# An antibody Fv against a cyanobacterial DUF5340 protein

The binder covers a helical face of the DUF5340 domain-containing protein from Cyanophyceae, where charged side chains lie among leucines and isoleucines.

Target: MKPIPLPSHVHYELLLQLLERKTLAAVEQQPALKEQVQQMIISLRKAFAQQKQLEDICKQTQVSFECRWSLNSVAAPFDESPNIPSQTPSNVNHT

Starting Fv: VH: QVQLVQSGAEVKKPGASVKVSCKASGYTFTSYYMHWVRQAPGQGLEWIGKIDPENDRTHFNQKFEDRATLTVDRSTSTVYMELSSLRSEDTAVYYCAKEYTYVMAYWGQGTTVTVSS VL: DIQMTQSPSSLSASVGDRVTITCRTSGNIDDFLAWYQQKPGKAPKLLIYNNFILEDAVPSRFSGSGSGTDYTLTISSLQPEDFATYYCQHDDLYTYTFGGGTKVEIK

Predicted complex (target, then binder):
Amino acid sequence: MKPIPLPSHVHYELLLQLLERKTLAAVEQQPALKEQVQQMIISLRKAFAQQKQLEDICKQTQVSFECRWSLNSVAAPFDESPNIPSQTPSNVNHT
Amino acid sequence: QVQLVQSGAEVKKPGASVKVSCKASGYTFTSYYMHWVRQAPGQGLEWIGKIDPENDRTHFNQKFEDRATLTVDRSTSTVYMELSSLRSEDTAVYYCAKEYTYVMAYWGQGTTVTVSS
Amino acid sequence: DIQMTQSPSSLSASVGDRVTITCRTSGNIDDFLAWYQQKPGKAPKLLIYNNFILEDAVPSRFSGSGSGTDYTLTISSLQPEDFATYYCQHDDLYTYTFGGGTKVEIK
């Protein structure tokens, strides 16, 4: 059975970081928007936890999975391992 | 390998301030919150606060908000925790910890701060 | 403003026993709860996050359960290396709170 394709953990991390560190700051003085952004964060945290639980079930039952950066997996001579960018966010050490 | 290396033990008198450092390596320093947690002798863990190293934004336990200051030096990947107006009750081991997904996944070795008259 | 009550404050058990530790909260925390283990003289170690996800390399004898306001850490068969103090921890996105701790002593 081919590995189950799953989103990269980095996709969740980047969305959560943007919402928490930038979006919440931008709406701090707007209570209705702030509440909506907080609910987006809560929903993403739960979705990320559900993916990690799925991964644990796969490990326990010896079902293979792979975390992909993109929707497309381009087949290569050895089934392309996703050419996943570093898990470092794009704002890594710009000094 | 994520590493958090803290400064050495401190002995202070009541009313003084203490500044503890935490040097991070092995990851992108500005991408994750750094937490500070303390533990008095024989007592439980007490969260002090956290800092976003990218933009210096902080959140504190209300108990410490008036006395604690968190700062960063991005060029050395170091976080500092300063606690002012020390009392004997501030005697504790102080830990820095790197966040991962809203939990403290990696911890420094701890810094003992002793406040005695 | 979520308050956390951890119980018991200490317990003694024998190797092989099933041990349960509870963490009760003053309001619903949406499973945003973590468990840490701390051995004397060492920094805390993360065991479980999001109530039910084991951290890498944590033995499967550890598990989290519960929901809403009542959460439980279970050690299914206590081992000598499990002598430690255990803490629950919650966050509300901004601030973090630890439970008072549970010291597990081996008889």

The structures and binding effects described here all come from computation, not measurement. Binder residues are labelled HC (heavy chain) or LC (light chain), and unlabelled residues belong to the target. Numbering is sequential along each chain.

At the start, HC K50 forms a salt bridge with E20, and HC D52 and E54 pair with R21. LC D91 pairs with R45, and LC D30 with K46. Each candidate is built on, and compared with, the best design so far.

## 1. HC Y33->F

HC Y33, in CDR-H1, only grazes E20 and R21. Removing its hydroxyl leaves predicted affinity essentially unchanged, and the substitution is not kept. The phenylalanine rests against E20, and the hydroxyl seems dispensable.

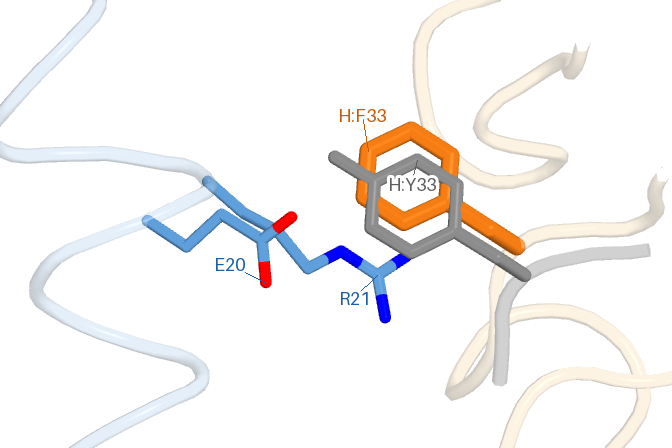
HC Y33->F near E20 and R21, with the old side chain gray, the new one orange and target residues blue. The close-ups each come from a single predicted structure, whose polar contacts are dashed; the description keeps to bonds found in a majority of the models.

## 2. LC I53->K

LC I53, in CDR-L2, sits against A49 and K52. The lysine is strongly disfavored by the calculation and is dropped. No reliable pose emerges, but trading a nonpolar contact for a positive charge beside K52 is a plausible cause.

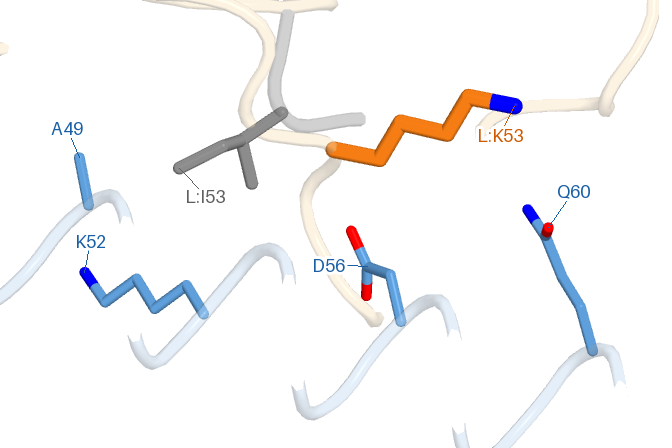
LC I53->K laid onto the earlier pose, with A49, K52, D56 and Q60.

## 3. LC D30->Y and LC F32->Y

In CDR-L1, LC D30 makes its salt bridge with K46, while LC F32 lies against I42, R45 and K46. The double tyrosine candidate ranks far lower and is discarded. It has no dependable pose. The missing acid or the added bulk could be responsible, and this pair cannot separate them.

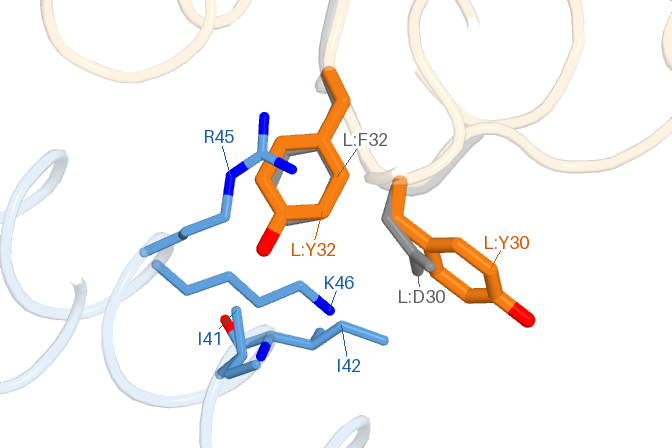
LC D30->Y and LC F32->Y laid onto the earlier pose, with I41, I42, R45 and K46.

## 4. HC S31->R

HC S31, in CDR-H1, makes backbone hydrogen bonds with Q17 and R21. With arginine the ranking hardly moves, so serine stays. The bond to R21 persists, while packing replaces the bond to Q17, apparently an even trade.

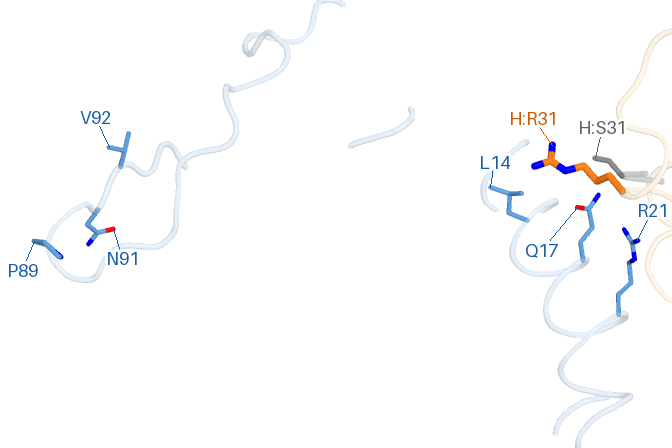
HC S31->R with L14, Q17, R21 and nearby target residues.

## 5. LC F32->V

Here the ring against I42, R45 and K46 is replaced on its own. Predicted affinity decreases sharply, and valine is rejected. The complex cannot be modelled with confidence. A short, beta-branched side chain may fail to reach the nonpolar stem of R45.

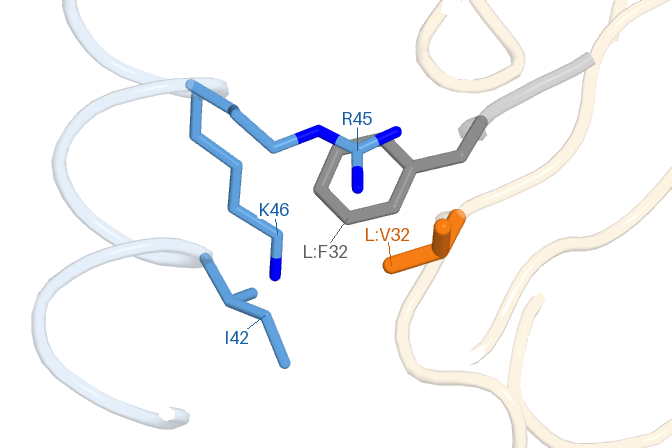
LC F32->V with I42, R45 and K46.

## 6. HC S31->M

Methionine replaces the serine that bonds to Q17 and R21. The calculation has no clear preference, and serine again remains. Both backbone bonds survive. Together with the arginine result, this suggests that the side chain matters little here.

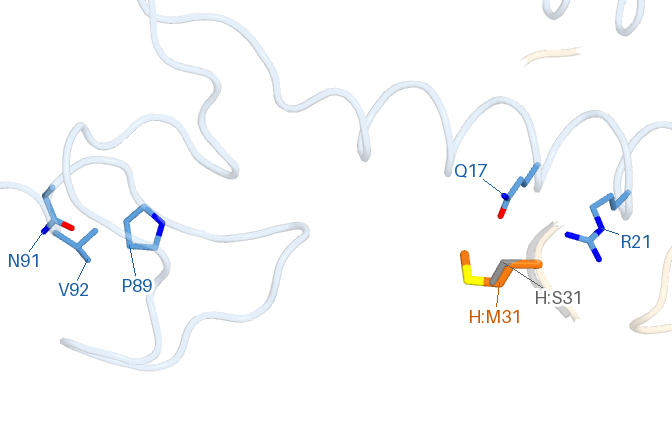
HC S31->M with Q17, R21 and nearby target residues.

## 7. HC Y102->Q

HC Y102, in CDR-H3, packs against L16, E20 and R45 and hydrogen-bonds to E20. Glutamine is expected to hurt and is not adopted. It still touches E20 and R45 but loses L16 and the hydrogen bond. The pose shifts, breaking the salt bridge from HC K50 to E20 and the packing of LC F32 on K46 and LC N50 on A49. The ring probably helps seat the whole Fv.

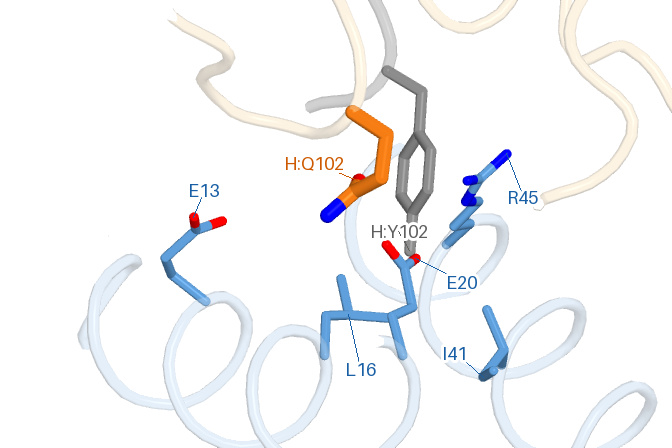
HC Y102->Q with E13, L16, E20, I41 and R45.

## 8. HC Y100->H and LC D30->R

HC Y100, in CDR-H3, hydrogen-bonds to E13, and LC D30 pairs with K46. This combination ranks lower and is set aside. The histidine keeps the bond to E13 and packs against it. The arginine touches I42, but the salt bridge is gone, and LC F32 also loses K46. Charge reversal beside a lysine is the likelier cause, though neither substitution is tested alone.

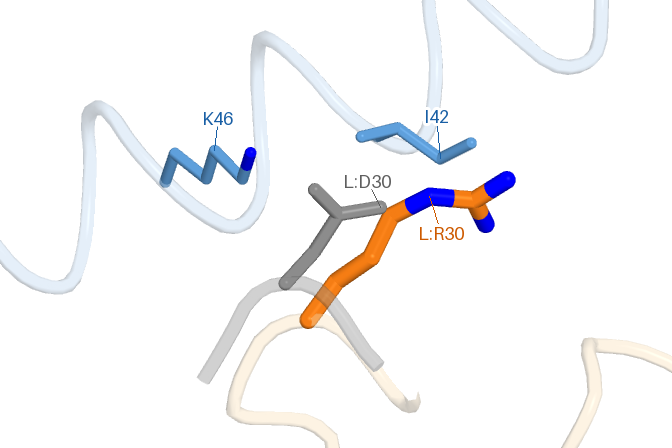
LC D30->R with I42 and K46.

## 9. HC T28->R and LC D56->S

HC T28 in CDR-H1 brushes V92 and N93, while LC D56 in CDR-L2 has no lasting target contact. Predicted affinity stays about level, and neither substitution is retained. Neither new residue holds a contact, so both probably lie too far out to matter.

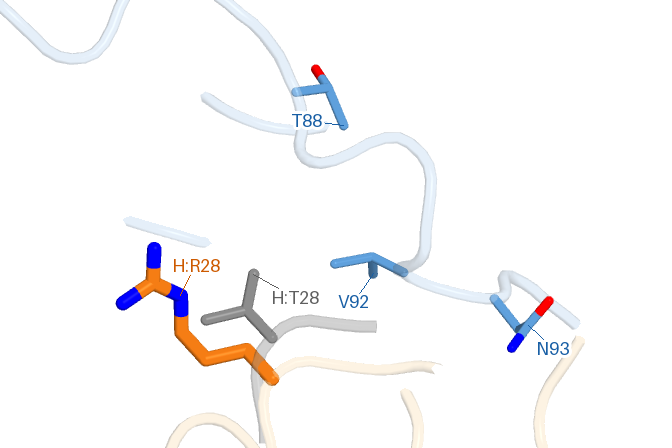
HC T28->R with T88, V92 and N93.

## 10. LC F52->V and LC L93->F

LC F52 in CDR-L2 covers A49 and Q53, and LC L93 in CDR-L3 meets Q38, I41 and R45. The calculation disfavors the pair, which goes no further. Valine keeps only Q53, while phenylalanine adds L24 and I42. The pose moves, however, and E20 loses its bonds to HC K50 and HC Y102. The rigid ring may displace the Fv, or the valine may leave a gap.

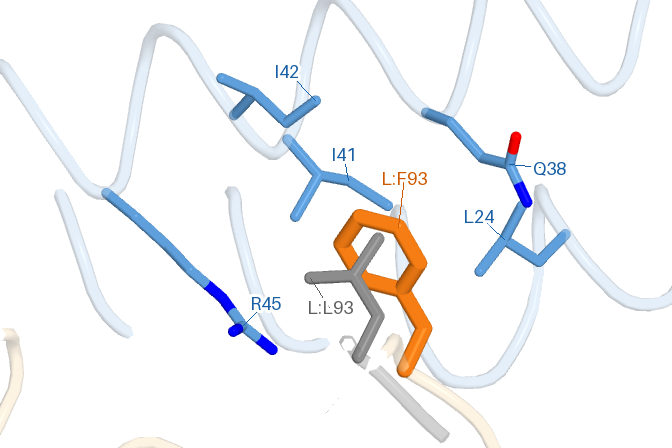
LC L93->F with L24, Q38, I41, I42 and R45.

## 11. HC E54->T

HC E54, in CDR-H2, forms a salt bridge with R21. Threonine is expected neither to help nor to hurt, so glutamate stays. A hydrogen bond to R21 replaces the bridge, which may suffice because HC D52 still supplies a negative charge.

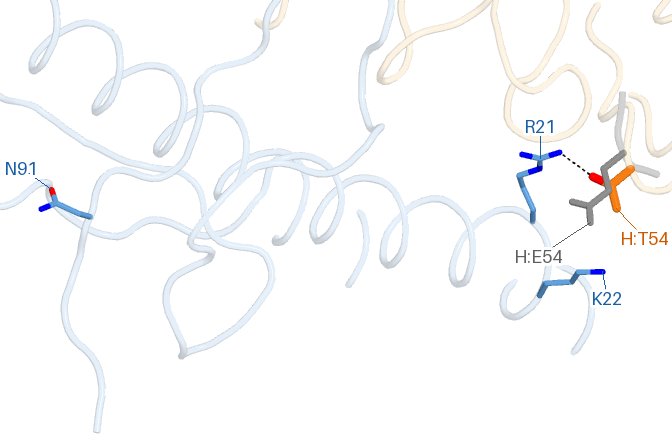
HC E54->T with R21, K22 and N91.

## 12. HC T101->F

HC T101, in CDR-H3, only just reaches F48. Phenylalanine is favored by the calculation, and this candidate becomes the best design so far. The ring packs against Y12, E13, L16 and F48, probably burying a largely hydrophobic patch that threonine left open.

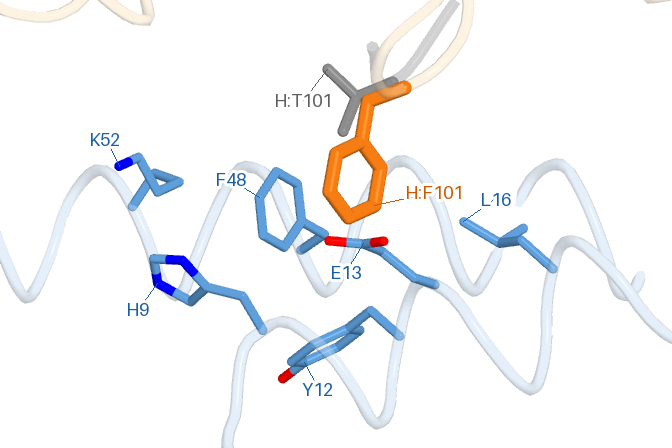
HC T101->F with H9, Y12, E13, L16, F48 and K52.

## 13. HC Y102->T and LC I53->P

These substitutions replace the ring against L16, E20 and R45 and the isoleucine against A49 and K52. Predicted affinity decreases, and both are dropped. Threonine touches only R45, and proline scarcely meets K52. The pose shifts and HC K50 loses E20, while LC D56 gains a salt bridge to K59. The shift resembles the glutamine result at HC 102, although proline may contribute.

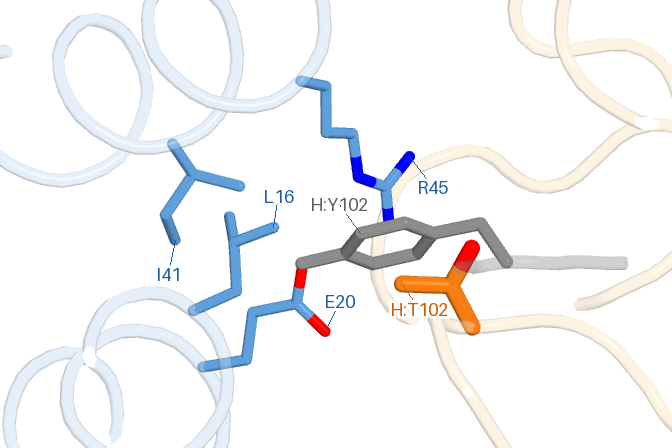
HC Y102->T with L16, E20, I41 and R45.

## 14. HC Y102->F and LC L93->M

HC Y102 packs on L16, E20 and R45 and bonds to E20, while LC L93 contacts Q38, I41 and R45. The candidate ranks higher, and both substitutions are carried forward. Phenylalanine gives up the hydrogen bond but keeps the packing and adds I41. Methionine retains Q38 and I41 and trades R45 for I42. Elsewhere, LC I53 gains F48 and HC S31 loses its bond to Q17. A nonpolar ring and a flexible neighbor may fit around I41 more snugly, but neither can be credited alone.

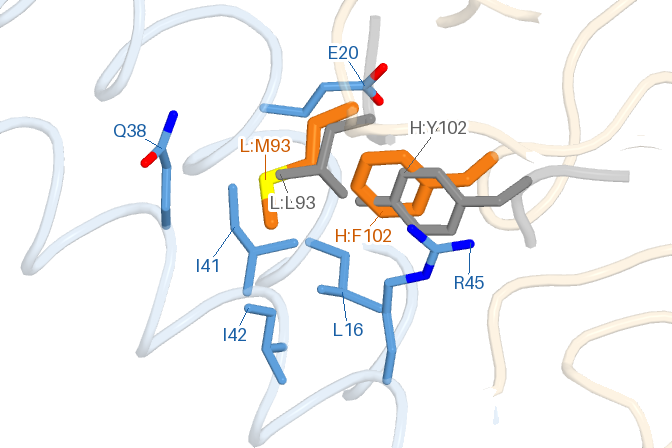
HC Y102->F and LC L93->M with L16, E20, Q38, I41, I42 and R45.

## 15. LC F32->L

Leucine replaces the ring that lies against I42, R45 and K46. Predicted affinity increases, and the substitution is kept. Leucine packs only on R45, but LC D30 now reaches I42, LC D31 meets K46, and HC S31 regains its bond to Q17. Leucine is longer than valine and smaller than phenylalanine, so it may reach R45 while letting the loop settle closer. The valine candidate lacked the intervening substitutions, so that comparison is imperfect.

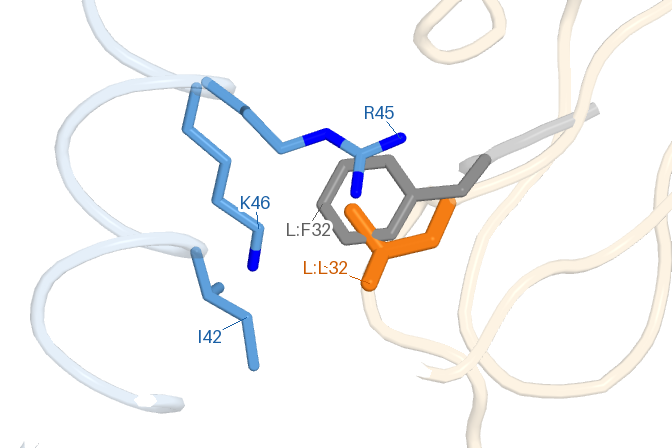
LC F32->L with I42, R45 and K46.

## The final design

The best design overall combines HC T101->F, HC Y102->F, LC L93->M and LC F32->L. It ranks far higher than the starting Fv, and its interface is predicted with confidence.

Final Fv: VH: QVQLVQSGAEVKKPGASVKVSCKASGYTFTSYYMHWVRQAPGQGLEWIGKIDPENDRTHFNQKFEDRATLTVDRSTSTVYMELSSLRSEDTAVYYCAKEYFFVMAYWGQGTTVTVSS VL: DIQMTQSPSSLSASVGDRVTITCRTSGNIDDLLAWYQQKPGKAPKLLIYNNFILEDAVPSRFSGSGSGTDYTLTISSLQPEDFATYYCQHDDMYTYTFGGGTKVEIK

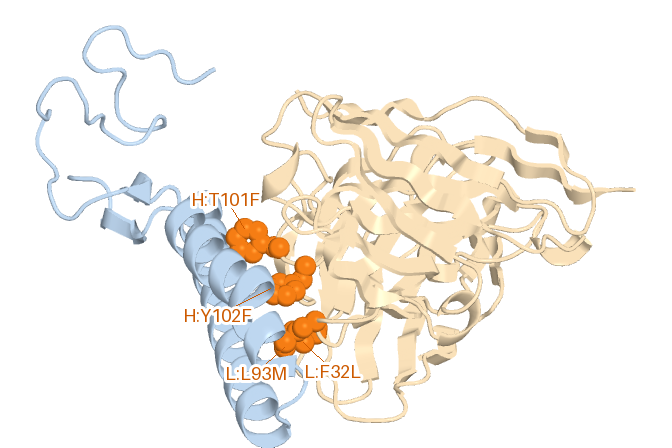
The final complex, with the target pale blue, the binder pale orange and the changed side chains as orange spheres.

## What this target wants

The predictions favor a hydrophobic center built from CDR-H3. Phenylalanine at HC 101 covers Y12, L16 and F48. An aromatic ring at HC 102 lies against L16, E20 and R45, and does not appear to need a hydroxyl. Alongside it, the favored design has methionine at LC 93 against I41 and I42, leucine at LC 32 against R45, and isoleucine at LC 53 against F48, A49 and K52.

Around this center, the modelled interface keeps complementary charges: HC K50 with E20, HC D52 with R21, LC D91 with R45 and LC D30 with K46. Of these, only LC D30 is varied, always with another substitution, and both candidates rank lower. The substitutions tried at HC 28, 31, 33 and 54 and LC 56 make little predicted difference.

The calculations argue against lysine at LC 53, valine at LC 32 and smaller polar residues at HC 102. They also warn against pose shifts that pull HC K50 from E20, since every candidate that does so ranks lower, even with new contacts elsewhere.